Interviewer: The target is the Holliday junction resolvase RecU from Spiroplasma.

Target sequence: MTKSYFKTKTGCDYYGLYQGHYIEFESKESNQQKFNLNNFKTHQLQQLALVHNHHGISFIIIYFHYYDRYFILSYQKLIEWIKLMSTKQIPLLYFIENGHELFLVFPNFLDFEPILNQLINYI

Starting binder sequence: MELKYLLNGNVLYVPSGILTKEEIEKIAKEYEEEVKKNLDDSYEPFSAEILYDEKTKKYYAAVFVKKKGEKVEPVYKNEKSGLLIYKR

Predicted structure:
């Protein structure tokens, strides 16, 4: 551990624990019909990778203003897009087919835990 | 003790071998004290937690840290399921 590491912003905005698993995620938004990967800072993507490679659960939550829809996309599915596609614009269809849609509901705010259970099963 | 990565306000340690849950809990407390000894004076641990990797069937320990004087509370807690979420 070094003191300089603690002085710079590192990691994603949210971290936590669920049923013995460390989780970390970033929340992003899009005003377009696609999500632009350039919305991520390098350290955010590096942290998602670090968590994934060390047996944690890492993902992103994306809100599309145009569609008024929320999705979780696991780090694995995010990196699959980055590796296989030439564009940094991720279309809504990719989130529908490879992600998990979230719905805002009063008392639970986000329908979060069933998706976490699915992500645990795939790691 | 092997350090896997350092997060701002978090430290993840991975014990070697396969241990019982009770052994992991004892080790997590020991890790918390060791992290405290190695932290910059401006930081302190606030939680030591047990992690489980179902793929390898290994337990791990995480020691969460904060700046001294900082109040860190979950932005979401579900006591029934054990979900805890913090915001940096």
């Amino acid at each position: 551990m070094t003191k300089s590491y603690f002085k710079t912003k590192t990691g994603c905005d949210y971290y936590g624990l669920y049923q013995g698993h460390y989780i970390e995620f970033e929340s992003k938004e899009s005003n377009q019909q696609k999500f632009n990967l350039n919305n991520f800072k390098t350290h955010q993507l590096q942290q998602l990778a670090l968590v994934h490679n060390h047996h944690g659960i890492s993902f992103i939550i994306i809100y599309f203003h145009y569609y008024d829809r929320y999705f979780i996309l696991s780090y694995q599915k995010l990196i699959e897009w980055i590796k296989l596609m030439s564009t940094k614009q991720i279309p809504l269809l990719y989130f529908i087919e490879n992600g998990h849609e979230l719905f805002l509901v009063f008392p639970n705010f986000l329908d979060f835990e069933p998706i976490l259970n699915q992500l645990i099963n795939y790691i | 003790m092997e350090l896997k990565y350092l997060l701002n306000g978090n430290v993840l340690y991975v014990p070697s071998g396969i241990l019982t849950k009770e052994e992991i809990e004892k080790i997590a407390k020991e890790y918390e004290e060791e992290v405290k000894k190695n932290l910059d004076d401006s930081y302190e641990p606030f939680s030591a937690e047990i992690l489980y990797d179902e793929k390898t069937k290994k337990y791990y320990a995480a020691v969460f840290v904060k700046k001294k004087g900082e109040k860190v509370e979950p932005v979401y807690k579900n006591e029934k399921s054990g979900l805890l979420i913090y915001k940096r």

Designer: Every structure and outcome here is a computed prediction, untested by experiment.

Interviewer: The first round changes the binder from L to F at position 6, S to M at 81, Y to L at 86 and R to D at 88. True or false: predicted binding weakens.

Designer: True, predicted binding is far weaker, and the starting sequence remains the working design. No reliable placement emerges. Originally, binder S81 hydrogen-bonds to target E113, Y86 lies against target Y15, and R88 forms a salt bridge with target E24. Aspartate might repel that glutamate, but no single mutation can be blamed.

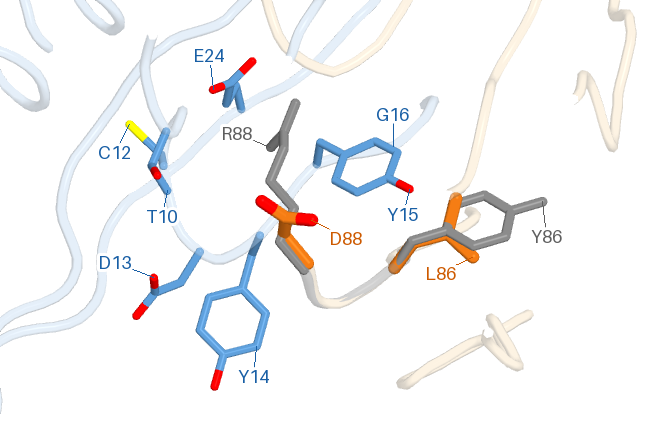
R88D and Y86L near target D13, Y15 and E24, with old side chains gray, new ones orange and target residues blue. Dashes in these pictures mark polar contacts in a single prediction; the text follows the consensus of the predictions, so the two can differ.

Interviewer: Is R to Q at position 88 predicted to gain or lose affinity?

Designer: Likely to gain, and it becomes the working design. This terminal residue gives up the salt bridge and a hydrogen bond to the backbone of target C12. Glutamine keeps the backbone bond with target D13 and the contact with Y15, and adds packing against K9. Binder D40 also meets target Y5. The salt bridge appears dispensable.

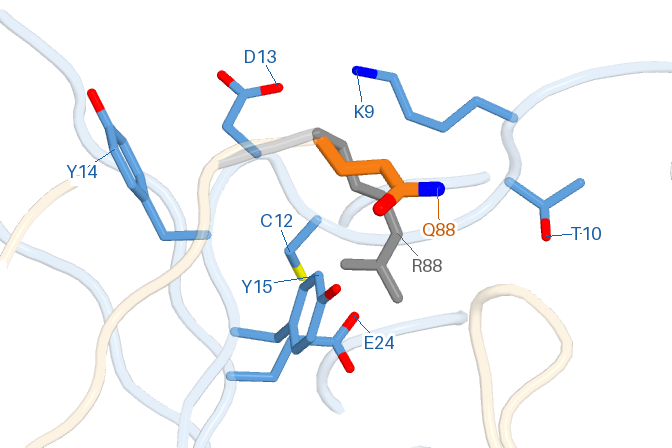
R88Q beside target K9, D13, Y15 and E24.

Interviewer: Would F to Y at position 64 be expected to raise or lower binding?

Designer: Lower it sharply, by the prediction, so it is dropped. From the binder's fourth strand, F64 nestles against target Y15, L17 and Y22. With tyrosine, the complex has no dependable arrangement. The added hydroxyl may lack room or a hydrogen-bonding partner in that hydrophobic patch.

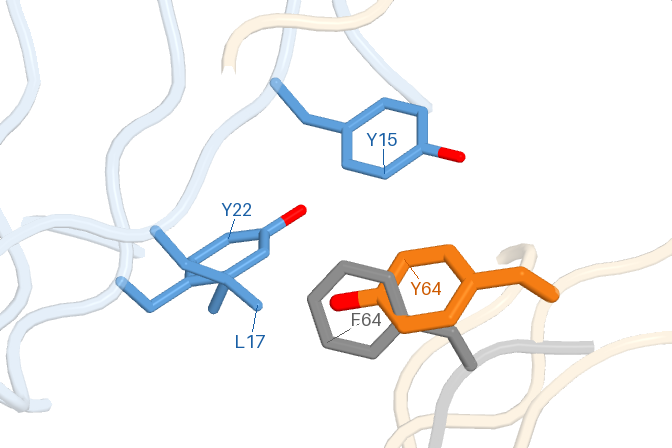
F64Y with target Y15, L17 and Y22.

Interviewer: Is Y to R at position 60 a help, a hindrance or neither?

Designer: Neither, by the prediction, so we keep tyrosine. Its ring, also on the fourth strand, rests against target H55, whereas arginine hydrogen-bonds to the backbone of H54 and H55. Binder D53 loses its hold on H55, so gains and losses may cancel.

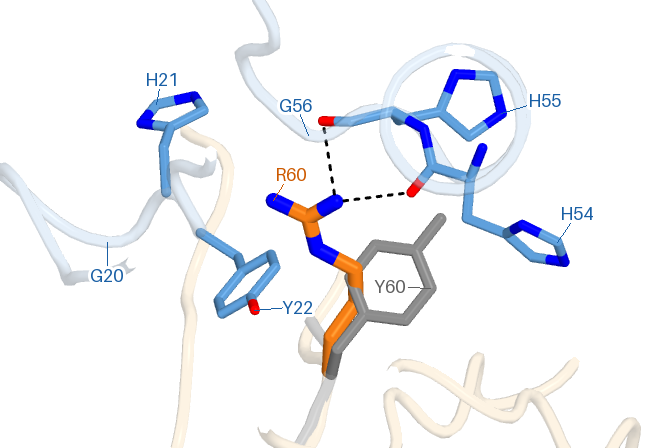
Y60R near target H54 and H55.

Interviewer: What's the verdict on L to A at position 6, L to D at 39, Y to F at 76 and S to Y at 81?

Designer: Unfavorable: much weaker predicted binding, and we keep none. The binder shifts. Position 6 trades target H54 for Y5, position 39 loses its faint contacts, and position 76 still meets target F109. Y81 gains a backbone bond to target Q19 but only leans on E113, where serine made a hydrogen bond. Their separate effects are unknown.

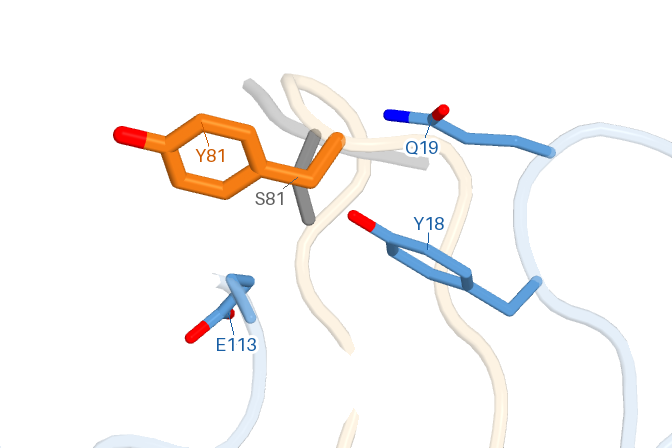
S81Y beside target Y18, Q19 and E113.

Interviewer: Does Y to F at position 86 leave predicted binding unchanged?

Designer: No, predicted binding falls, so tyrosine stays. Both residues, on the binder's sixth strand, pair with the backbone of target Y15 and pack against it. Elsewhere, binder Y43 leaves target F6, and binder D53 loses its bond to target H55. The local contacts don't explain why the hydroxyl matters.

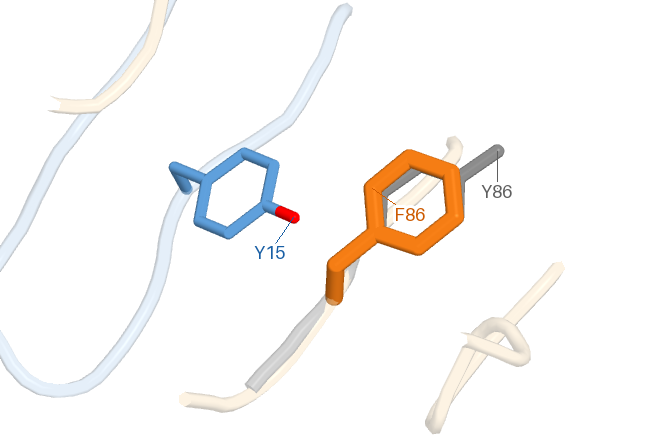
Y86F against target Y15.

Interviewer: True or false: with F to Q at position 64, the binder falls short of the working design.

Designer: True, it is predicted to bind less well and is set aside. Glutamine only grazes target L17, where phenylalanine covered Y15, L17 and Y22, and the binder moves. Together with the tyrosine result, this suggests the patch prefers a wholly nonpolar ring.

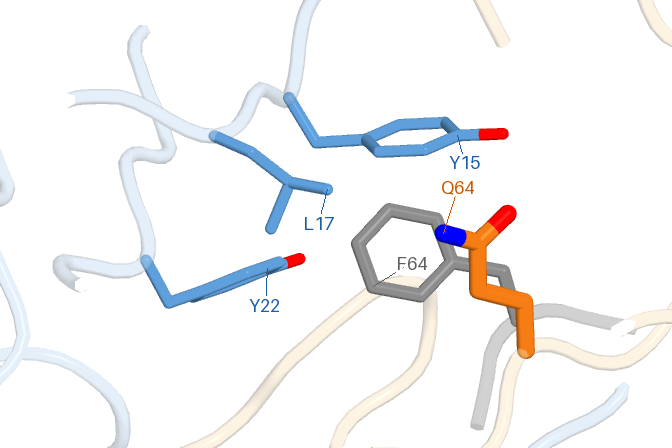
F64Q facing target Y15, L17 and Y22.

Interviewer: Are N to L at position 38, F to P at 64, L to A at 84 and Q to R at 88 together expected to gain or lose affinity?

Designer: They likely lose a great deal, and all are discarded. The binder shifts, position 38 loses its backbone bond with target S4, and P64 has no lasting contact. A84 still pairs with target L17, and R88 regains the salt bridge to E24. Proline removes the ring and suits strands poorly, making it a plausible but unproven culprit.

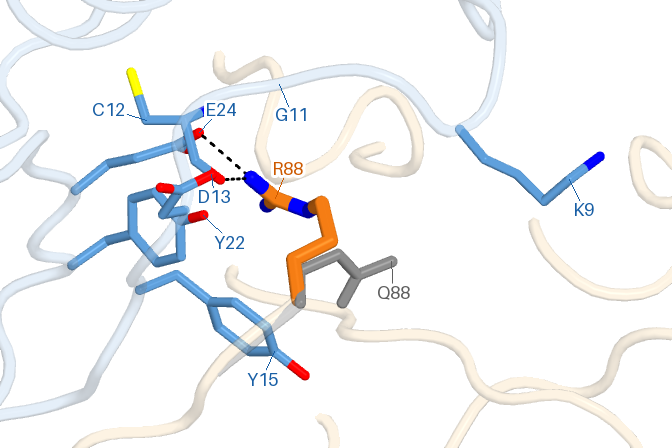
Q88R near target C12, D13, Y15 and E24.

Interviewer: Is L to F at position 84 predicted to raise or lower binding?

Designer: Lower it, most likely, so leucine stays. Either residue bonds to target L17 from the sixth strand through the backbone, and the larger ring adds no packing of its own. Contacts around target Y5 and F6 rearrange, but the cause is unclear.

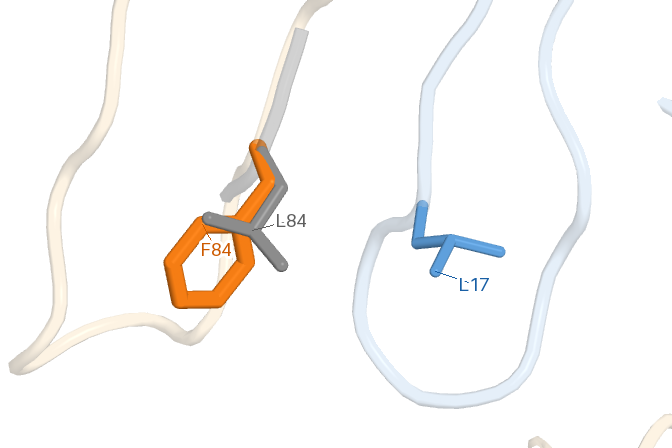
L84F beside target L17.

Interviewer: Help, hindrance or neither: N to D at position 10, Y to Q at 60, Y to A at 76 and Y to M at 86?

Designer: A large predicted hindrance, so none is kept. D10 loses a light touch on target Y15, and A76 loses target F109. Q60 exchanges packing on target H55 for a bond to the backbone of G20, while M86 retains the Y15 contacts. The binder shifts, and its Y52 stops pairing with target G20. Losing several aromatic rings may contribute.

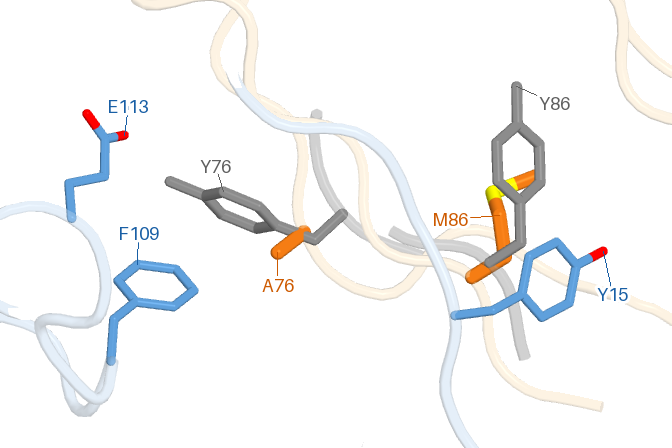
Y86M and Y76A with target Y15, F109 and E113.

Interviewer: What's the verdict on G to F at position 9, L to M at 51, F to Y at 64 and V to F at 65?

Designer: Unfavorable: far weaker computed binding, and the working design stands. In a shifted complex, F9 reaches target Y15 and L17, but positions 51, 64 and 65 all lose contact. L51, on the third strand, had fitted against target L17, G20, H21 and Y22. Tyrosine at 64 is damaging alone, so the others can't be judged.

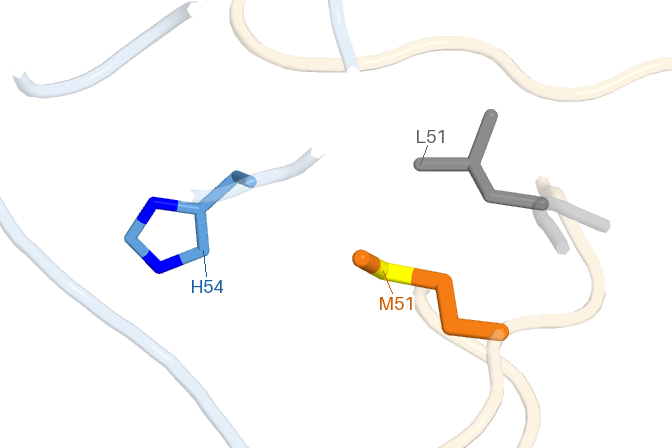
L51M with target H54, the old binder overlaid on the new pose.

Interviewer: Does L to Y at position 39 leave computed binding unchanged?

Designer: No, it is expected to drop, and leucine stays. This loop residue only brushes target K3, S4 and F6, and tyrosine makes no stable contact. Neighboring binder D40 and Y43 also let go of target Y5 and F6, so the bulkier ring may unsettle the loop.

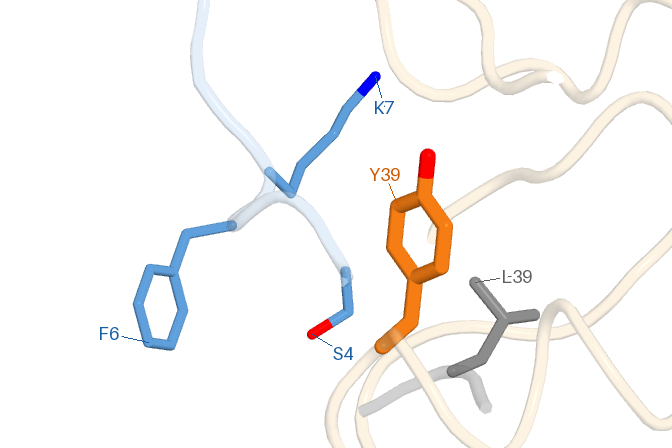
L39Y near target S4, F6 and K7.

Interviewer: Take Y to K at position 31, Y to R at 60, L to F at 83 and Q to R at 88. True or false: predicted binding weakens.

Designer: False, predicted binding improves, and all four enter the working design. On the sixth strand, L83 touched target Y18 and E113, while F83 also reaches I23, F112 and L116. R60 bonds to the backbone of target H54 and H55, R88 returns without its salt bridge, and position 31 stays off the interface. The binder shifts, bringing its Y5, L6 and N8 against target F6, Y22 and G11, respectively. Fuller hydrophobic packing by F83 is an appealing explanation, but it is never tested alone.

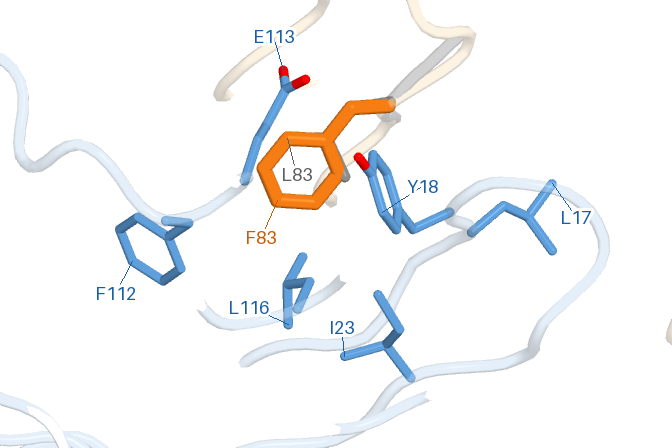
L83F among target Y18, I23, F112, E113 and L116.

Interviewer: Is D to W at position 53 predicted to gain or lose affinity?

Designer: Likely to lose heavily, so aspartate stays. It sits on the third strand against target H21, and tryptophan adds contact with H55. However, binder L7, N8 and N10 lose links to target Q47, G11 and Y22, respectively. The bulk may disturb the fit some distance away.

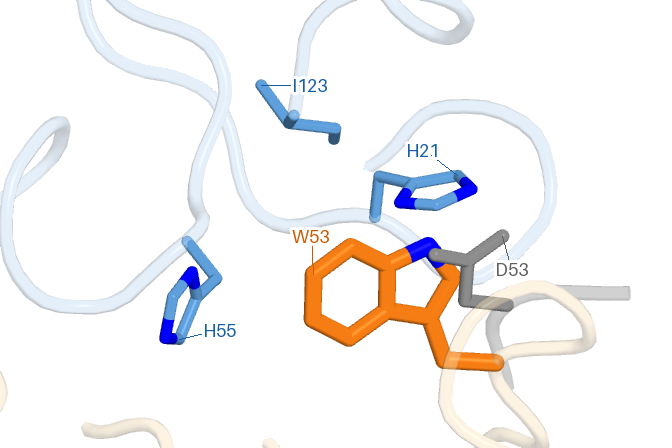
D53W beside target H21, H55 and I123.

Interviewer: Would Y to E at position 86 be expected to raise or lower binding?

Designer: Lower it greatly, by the prediction, and it is dropped. Tyrosine pairs with and packs against target Y15, while the glutamate variant finds no convincing placement. A charged side chain is probably a poor substitute on this aromatic surface, and even phenylalanine falls short here.

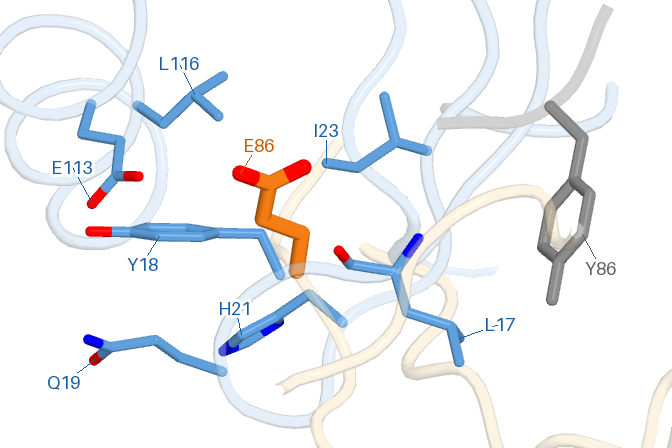
Y86E overlaid on the earlier design's pose, with target L17, Y18, Q19 and H21 among the residues drawn.

Interviewer: Is N to K at position 10 a help, a hindrance or neither?

Designer: A major hindrance in the prediction, so we keep asparagine. From the second strand, it now packs against target Y15 and hydrogen-bonds to Y22. Lysine holds neither contact, and the binder moves. A short, neutral amide seems to fit better than a long, charged chain.

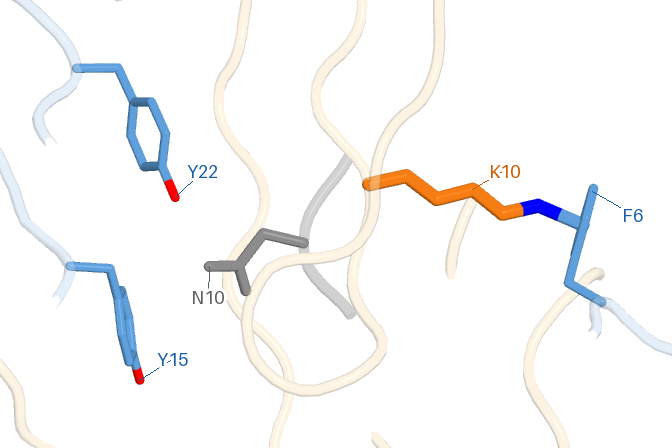
N10K near target F6, Y15 and Y22.

Interviewer: What's the verdict on N to L at position 8?

Designer: Unfavorable: much weaker predicted binding, and N8 stays. This loop residue touches target G11 and E24 and hydrogen-bonds to the backbone of C12. Leucine's side chain cannot hydrogen-bond, and it ends up against target L50 in a shifted complex. The site probably needs a polar group.

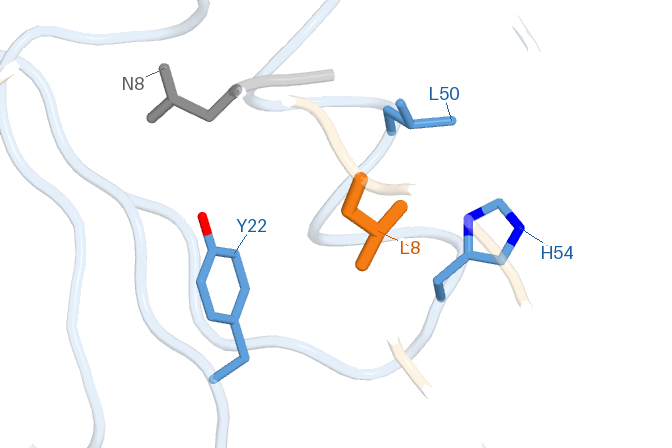
L8 and the original N8 with target Y22, L50 and H54, the old binder overlaid on the new pose.

Interviewer: Does Y to F at position 5 leave modelled binding unchanged?

Designer: No, computed binding goes down, so tyrosine stays. On the binder's first strand, it lies against target F6, whereas phenylalanine meets S4. Binder V11 loses target F6 too. The hydroxyl makes no evident bond to the target, so its role is uncertain.

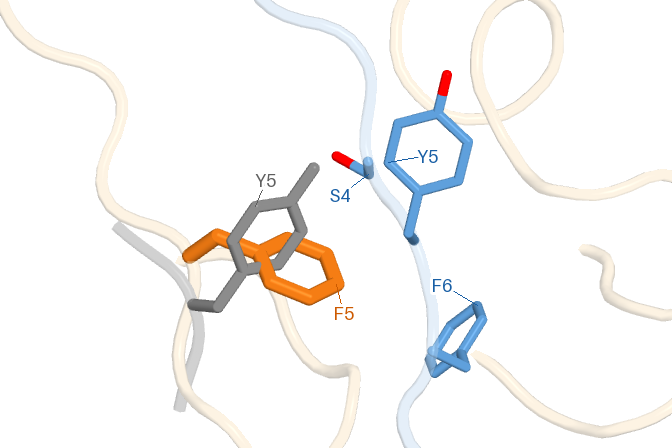
Binder mutation Y5F beside target S4, Y5 and F6.

Interviewer: True or false: with L to K at position 7, the binder falls short of the working design.

Designer: False, it is predicted to bind better and is carried forward. This loop position keeps its backbone bond to target Q47, while its packing moves from K9 and Q47 to Q46 and L50. Lysine's long hydrocarbon stem may suit that helix surface while its charge stays in water. Binder Y5 and V11 leave target F6, so those contacts seem dispensable.

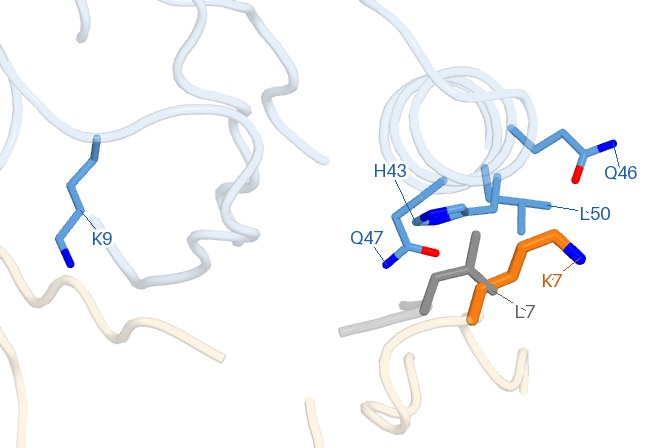
L7K near target K9, Q46, Q47 and L50.

Interviewer: Which design comes out best overall?

Designer: That one, with far stronger predicted binding than the start. It carries L to K at position 7, Y to K at 31, Y to R at 60 and L to F at 83.

Final sequence: MELKYLKNGNVLYVPSGILTKEEIEKIAKEKEEEVKKNLDDSYEPFSAEILYDEKTKKYRAAVFVKKKGEKVEPVYKNEKSGFLIYKR

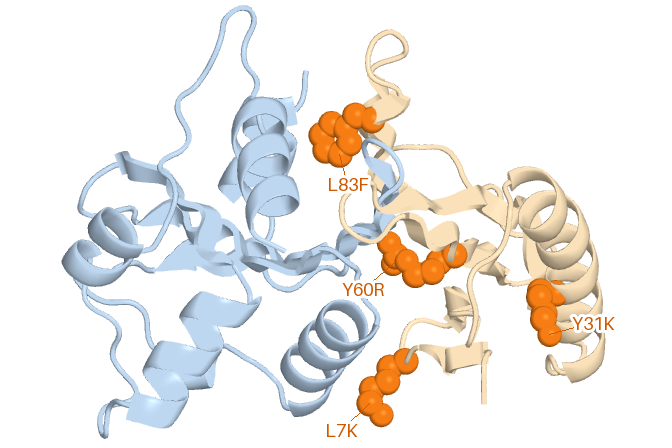
The final complex, target pale blue and binder pale orange, with side chains that differ from the start as orange spheres.

Interviewer: What does this target want from a binder?

Designer: The predictions favor backbone pairing from binder positions 84, 86 and 88 to target L17, Y15 and D13, and from 52 to G20. Around that, they favor hydrophobic packing: phenylalanine at 64 over target Y15, L17 and Y22, leucine at 51 nearby, and tyrosine at 86. Binder F83 and I85 cover the area around target F112, though their individual worth is untested.

Small polar residues suit binder positions 8 and 10, and lysine suits 7. Binder N78 and S81 supply hydrogen bonds to target E113. Position 60 accepts tyrosine or arginine, and 88 needs no salt bridge.

The predictions argue against polar groups at 64, a negative charge at 86, larger rings at 39, 53 and 84, and removing the hydroxyl at 5 or 86.